The target was a VapC family toxin of a type II toxin-antitoxin system from an unclassified Sphingomonas.

Target sequence: MTVYCDTSLIIASLTYEAHSPAVWRWLRTQSDRRLYVSDWTDTEVSSALSLKVRTGQISAVDRIDLLETWRASIGTNYERVGVSAENFATAAGFVERYELGLRAADSLHLAIAQAHGLAMATLDTRLRHAAIEYGIVVESV

Starting minibinder sequence: MEKEKKEMKDFLEWAIPLIDFVGDNEIESALKKIKDEEDLKKLKRYAKKIEEILDRLREAYESGETLSEDYKKETFREFFKIYRKIRALQ

The predicted pose of the binder on its target:
């Protein structure tokens, strides 16, 4: 089964966070699987690295190096899917269920995974719970 | 102390595979593109330097040694200098 990886997982692979060791342990077990990200992931990675600069977690030079690492090294090992108008419409439907607490950006990941029949790997608890609610297989990372 | 050793072990469990994976990918990419013998010699030297970084980090991981914050920063600075040099060969 192929897996869609959301931005939380990608950032933990690039920068040191609490879940980073677990993410790399999981990635090492995935050598025979196709892993997916989307065009939306690129925007979110760039944004998350900018936030880390603003909060003093990394330097501006670190941001340049890490983004280049994503674009030229780590990111090339993921298959890439585009984002369609249908994905946005589906995501809007997901966020109507306010009890799930999904943010707009996270609902787009869910919509992309559902549209392509992909399992989901995420570090976000709300996204994990929503994926289960919609019958999407969730990886144990 | 046990907390400091666990924090170092967790850091290395991220740092080692990141450096290994990024280094390997870039070396393999450069091998596909380089045809000049002098550039291949440079690439081999750069690959050896990355392996030396990894060997030192693996030794620290296995022994339970804690590395200073300055050493951790300098190691990543050195790695990214090498990474950029490999990219410049392409």
């Amino acid at each position: 089964m192929t897996v869609y990886c959301d931005t939380s997982l990608i950032i933990a692979s690039l920068t040191y966070e609490a879940h980073s060791p677990a993410v790399w342990r999981w990635l090492r077990t995935q050598s025979d699987r196709r892993l997916y990200v989307s065009d939306w992931t690129d925007t979110e990675v760039s944004s998350a690295l900018s936030l880390k600069v603003r909060t003093g977690q990394i330097s501006a030079v670190d941001r340049i190096d890490l983004l280049e690492t994503w674009r030229a090294s780590i990111g090339t090992n993921y298959e890439r899917v585009g984002v369609s108008a249908e994905n946005f419409a589906t995501a809007a439907g997901f966020v109507e269920r306010y009890e799930l607490g999904l943010r707009a950006a996270d609902s787009l990941h869910l919509a992309i995974a559902q549209a392509h029949g992909l399992a989901m790997a995420t570090l976000d608890t709300r996204l994990r719970h929503a994926a289960i609610e919609y019958g999407i297989v969730v990886e144990s990372v | 102390m046990e907390k400091e050793k666990k924090e170092m072990k967790d850091f290395l469990e991220w740092a080692i595979p990141l450096i290994d994976f990024v280094g390997d990918n870039e070396i393999e990419s450069a091998l596909k593109k380089i045809k000049d013998e002098e550039d291949l010699k440079k690439l081999k030297r750069y690959a050896k330097k990355i392996e030396e970084i990894l060997d030192r980090l693996r030794e620290a991981y296995e022994s339970g040694e804690t590395l200073s914050e300055d050493y951790k920063k300098e190691t990543f600075r050195e790695f990214f200098k090498i990474y950029r040099k490999i990219r410049a060969l392409q």

All structures and effects on binding described here were computed predictions, not measurements.

## Round 1: F80N

In the starting design, the initial reference, binder Phe80 on helix 3 rested against target Asp65. With F80N, the modelled interface deteriorated. Asn80 kept the contact and added a hydrogen bond to Asp65, while binder Glu26 lost its hydrogen bond to target Ser73. The new polar interaction apparently did not fully replace the aromatic ring.

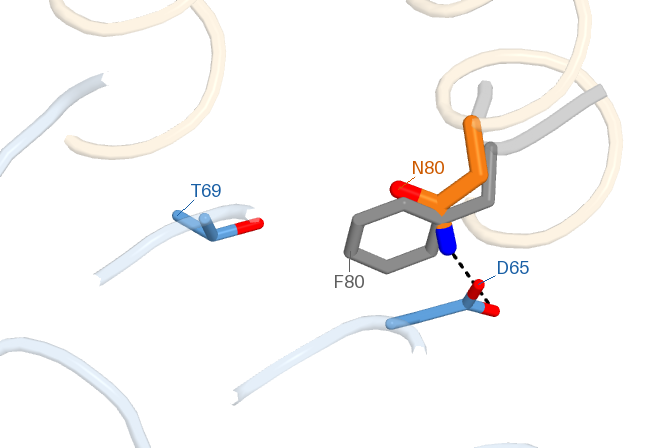
F80N beside target Asp65 and Thr69, with the old side chain in gray, the new one in orange and target residues in blue. Here and below, any dashes link polar atoms that lie close in one sampled model; a bond that most other predictions lack is treated as absent in the text.

## Round 2: R84E

R84E reversed the charge of binder Arg84, which formed a salt bridge from helix 3 to target Asp65. The variant scored far below the reference and could not be placed reliably on the target. Substituting repulsion between carboxylates for an attractive pair was the likely cause.

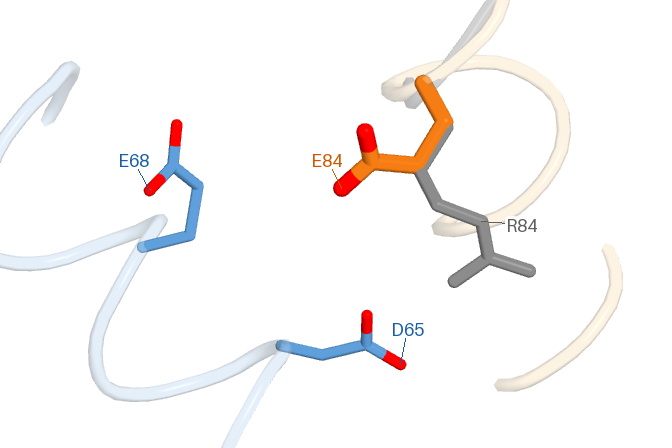
R84E laid onto the reference pose, with target Asp65 and Glu68.

## Round 3: F80L

F80L placed a branched aliphatic side chain where binder Phe80 met target Asp65. It was predicted to be very harmful, and the binding arrangement became uncertain. Hydrophobicity alone seemed insufficient here, suggesting that the ring's size or flat shape mattered.

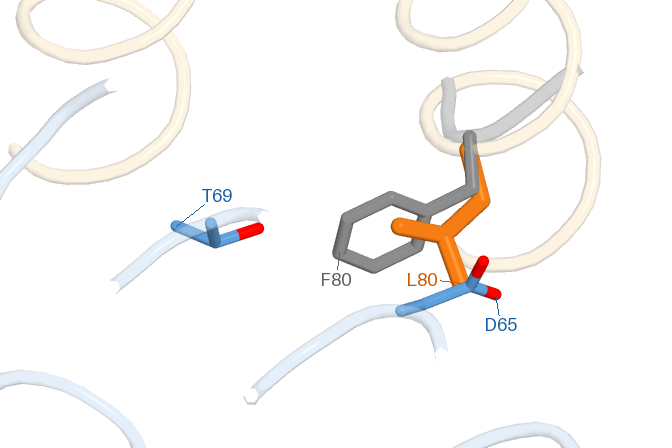
F80L superimposed on the reference pose, with target Asp65 and Thr69.

## Round 4: F11L

Binder Phe11, on helix 1, lay against Tyr16 in a target loop and shared a backbone hydrogen bond with it. F11L was expected to hurt binding severely. No dependable complex emerged, perhaps because leucine lacked the broad aromatic face that suits a tyrosine partner.

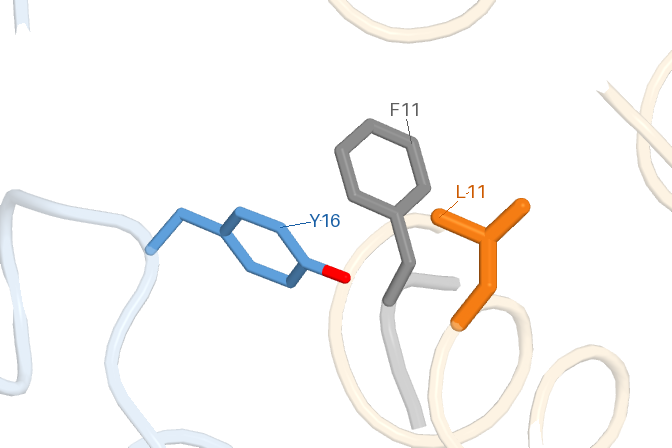
F11L with target Tyr16.

## Round 5: F11W

F11W enlarged the binder ring that contacted target Tyr16. The modelled interface improved, and this variant became the reference. Trp11 remained against Tyr16, although the backbone hydrogen bond disappeared. The wider indole surface probably more than made up for that loss.

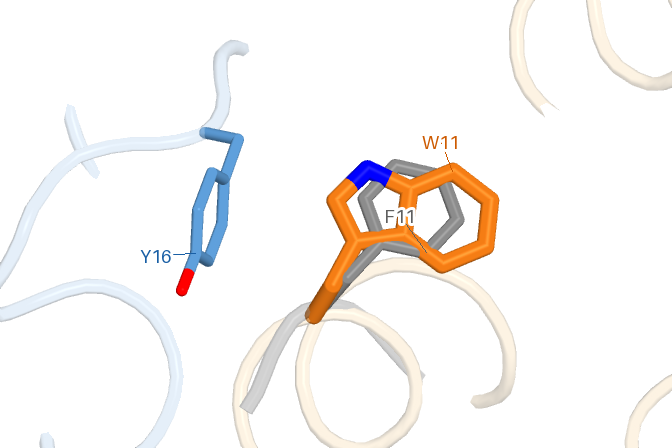
F11W with target Tyr16.

## Round 6: R87E

Binder Arg87, on helix 3, lay alongside target Glu68 and formed a salt bridge with it. R87E scored far below the reference. Glu87 brought a negative charge close to Glu68, so repulsion was the probable explanation, as at position 84. Elsewhere, binder Trp14 gained a hydrogen bond to the backbone of target Thr15, and binder Val22 lost contact with target Ser73.

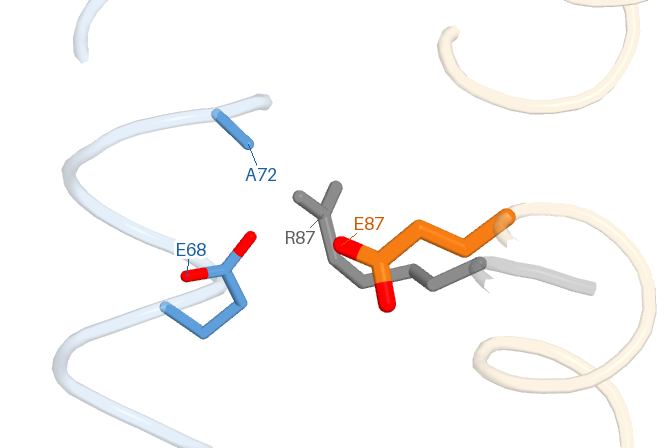
R87E with target Glu68 and Ala72.

## Round 7: F21V

F21V shrank binder Phe21, which reached from helix 1 to target Trp24, Ile74 and Asn77. The substitution was predicted to be harmless but offered no clear gain, and it was not kept. Val21 still touched Trp24 and Ile74, though not Asn77. Binder Leu18 now reached Ile74, and binder Asn25 gained a hydrogen bond to target Ser73, which Val22 no longer touched. These adjustments may have offset the missing ring.

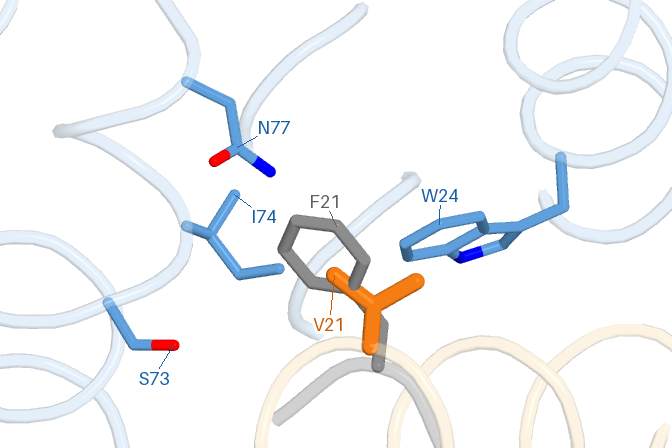
F21V with target Trp24, Ser73, Ile74 and Asn77.

## Round 8: E7D

Binder Glu7, early in helix 1, only grazed target Tyr16. After E7D, the modelled interface was essentially unchanged, and the reference stood. Asp7 was equally peripheral, so shortening the side chain while preserving its charge presumably disturbed little.

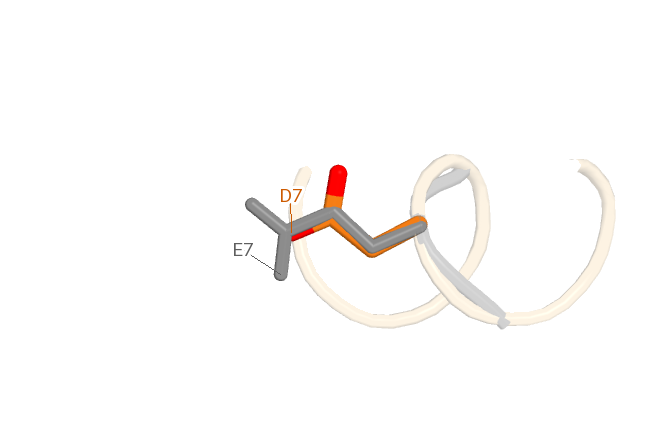
E7D, with no target residue near enough to be drawn.

## Round 9: W11Y

W11Y exchanged the indole of binder Trp11, which lay against target Tyr16, for a phenol. This was expected to hurt. Tyr11 maintained the contact and restored the backbone hydrogen bond seen with phenylalanine. Both smaller aromatics thus made that bond yet scored below tryptophan, suggesting that ring area counted for more.

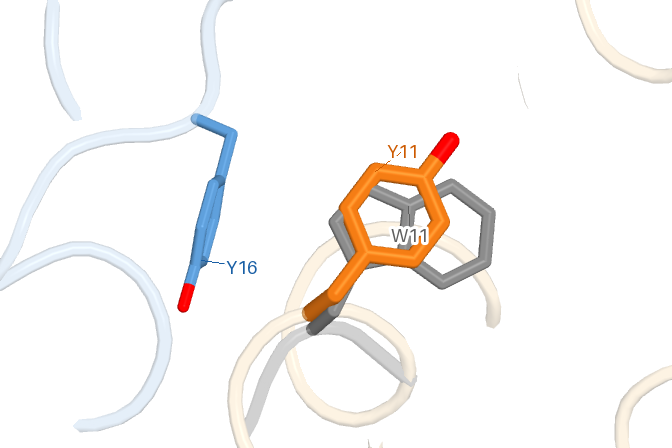
W11Y with target Tyr16.

## Round 10: W11I

With W11I, a beta-branched side chain replaced the binder indole facing target Tyr16. The modelled interface deteriorated sharply, leaving no trustworthy placement of the binder. Together with the leucine variant, this pointed to a need for an aromatic residue at position 11.

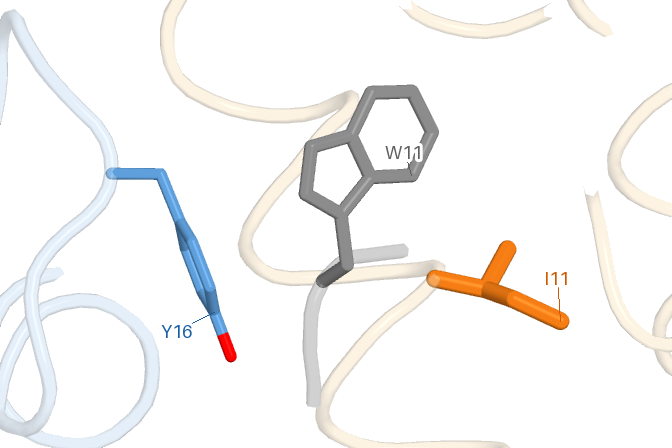
W11I overlaid on the reference pose, with target Tyr16.

## Round 11: D10A

D10A removed the carboxylate of binder Asp10, a helix 1 residue touching target Pro21. The variant scored about level with the reference and was not adopted. Ala10 only brushed target Tyr16 and Pro21, implying that the original contact and charge contributed little.

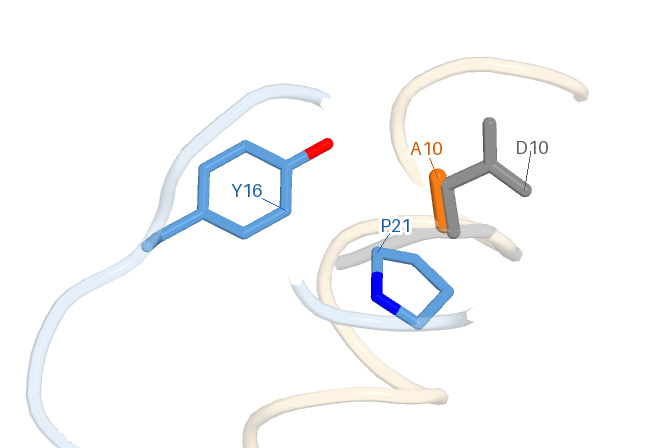
D10A with target Tyr16 and Pro21.

## Round 12: F21W

F21W introduced a larger ring where binder Phe21 contacted target Trp24, Ile74 and Asn77. It was predicted to be harmful. Trp21 touched Trp24 and Asn77 and hydrogen-bonded to the latter, but lost Ile74. Binder Asp10 also gained contact with target Tyr16, while binder Val22 parted from target Ser73. Since both phenylalanine and valine reached Ile74, that nonpolar contact may have been worth more than the new hydrogen bond.

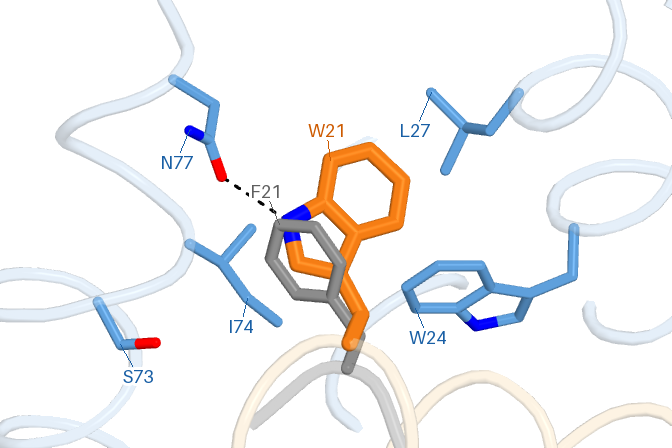
F21W with target Trp24, Leu27, Ser73, Ile74 and Asn77.

## Round 13: V22T

Binder Val22, on helix 1, sat against target Thr69, Ser73 and Ile74. V22T was expected neither to help nor to hurt, and valine was retained. Of those partners, Thr22 kept only Thr69. The contacts did not explain this tolerance, although threonine closely resembles valine in shape.

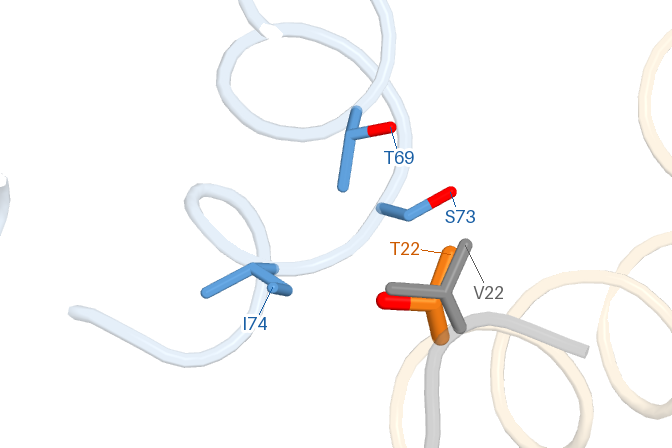
V22T with target Thr69, Ser73 and Ile74.

## Round 14: R84K

R84K substituted an amine for the guanidinium group that paired binder Arg84 with target Asp65. The change was predicted to be harmless, without displacing the reference. Lys84 preserved the salt bridge, while binder Asp10 gained contact with target Tyr16 and binder Val22 lost target Ser73. Given the glutamate result, positive charge seemed more important here than the group carrying it.

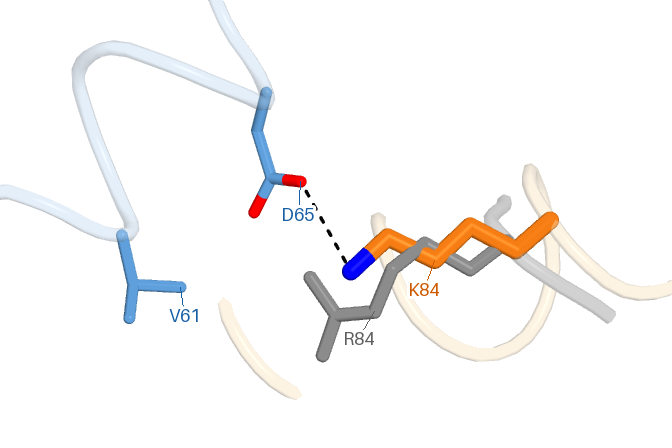
R84K with target Val61 and Asp65.

## Round 15: F80M

F80M put a flexible thioether side chain in place of binder Phe80, next to target Asp65. The variant scored far below the reference. Met80 still touched Asp65, and binder Tyr83 gained a hydrogen bond to the backbone of target Glu68, so the contacts alone did not account for the drop. As with leucine, losing the ring may have been costly; asparagine's hydrogen bond may have softened that loss in round 1.

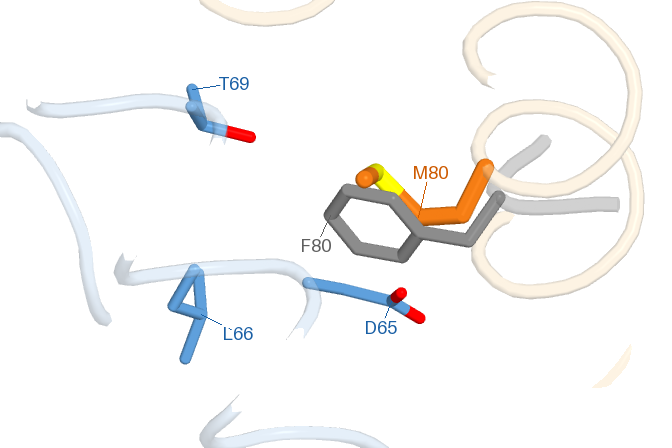
F80M with target Asp65, Leu66 and Thr69.

## Round 16: P17N

Binder Pro17 lay within helix 1, against target Trp24. P17N was predicted to be helpful and was carried forward. Asn17 kept the Trp24 contact and added a hydrogen bond to target Arg28. Elsewhere, binder Asp10 met target Tyr16, binder Glu26 settled against target Ser73, and binder Tyr83 hydrogen-bonded to the backbone of target Glu68. Binder Val22 left Ser73, and binder Arg87 no longer packed against Glu68 but kept its salt bridge. The gain plausibly came from the bond to Arg28, from removing a helix-distorting proline, or from both.

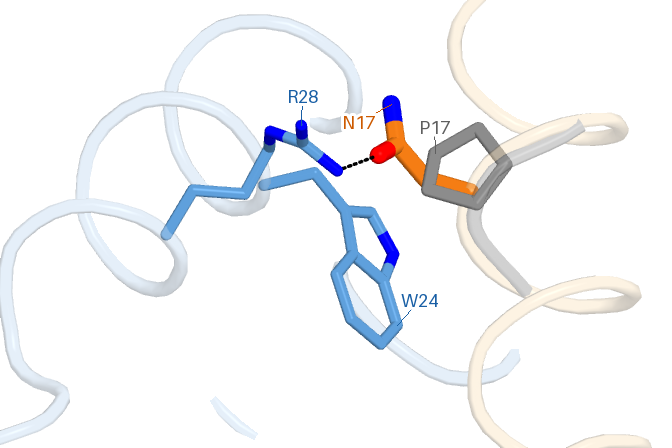
P17N with target Trp24 and Arg28.

## Final design and target preferences

The best design carried F11W/P17N and scored far above the start, with a confidently predicted interface.

Final sequence: MEKEKKEMKDWLEWAINLIDFVGDNEIESALKKIKDEEDLKKLKRYAKKIEEILDRLREAYESGETLSEDYKKETFREFFKIYRKIRALQ

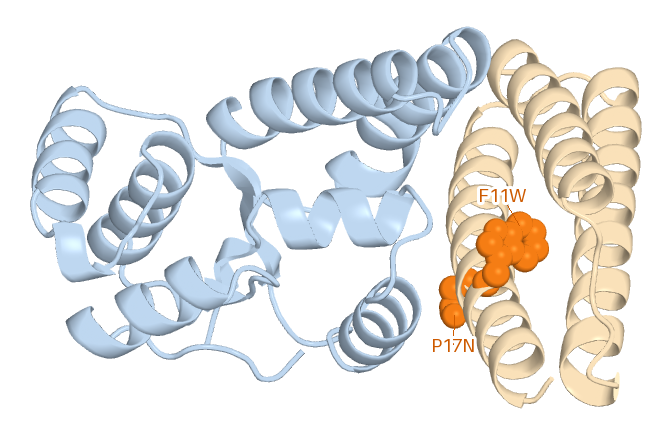
The final complex, with the target in pale blue, the binder in pale orange and side chains differing from the start as orange spheres.

On binder helix 1, the predictions favored an aromatic residue at position 11, ideally tryptophan, against target Tyr16, and asparagine over proline at 17, beside target Trp24 and Arg28. Position 21 accepted phenylalanine or valine, both reaching target Trp24 and Ile74. Positions 7, 10 and 22 tolerated the modest changes tried. Binder Trp14 against the target's Leu14 to Tyr16 stretch, binder Glu13 paired with target Arg25, and binder Asn25, Glu26 and Tyr83 around target Ser73 also supported the modelled interface but were never varied.

On helix 3, the predictions favored phenylalanine at 80 and positive charges facing the target's acidic patch: arginine or lysine at 84 for Asp65, and arginine at 87 for Glu68. They argued against glutamate at either position, aliphatic residues at 11, tryptophan at 21, and asparagine, leucine or methionine at 80.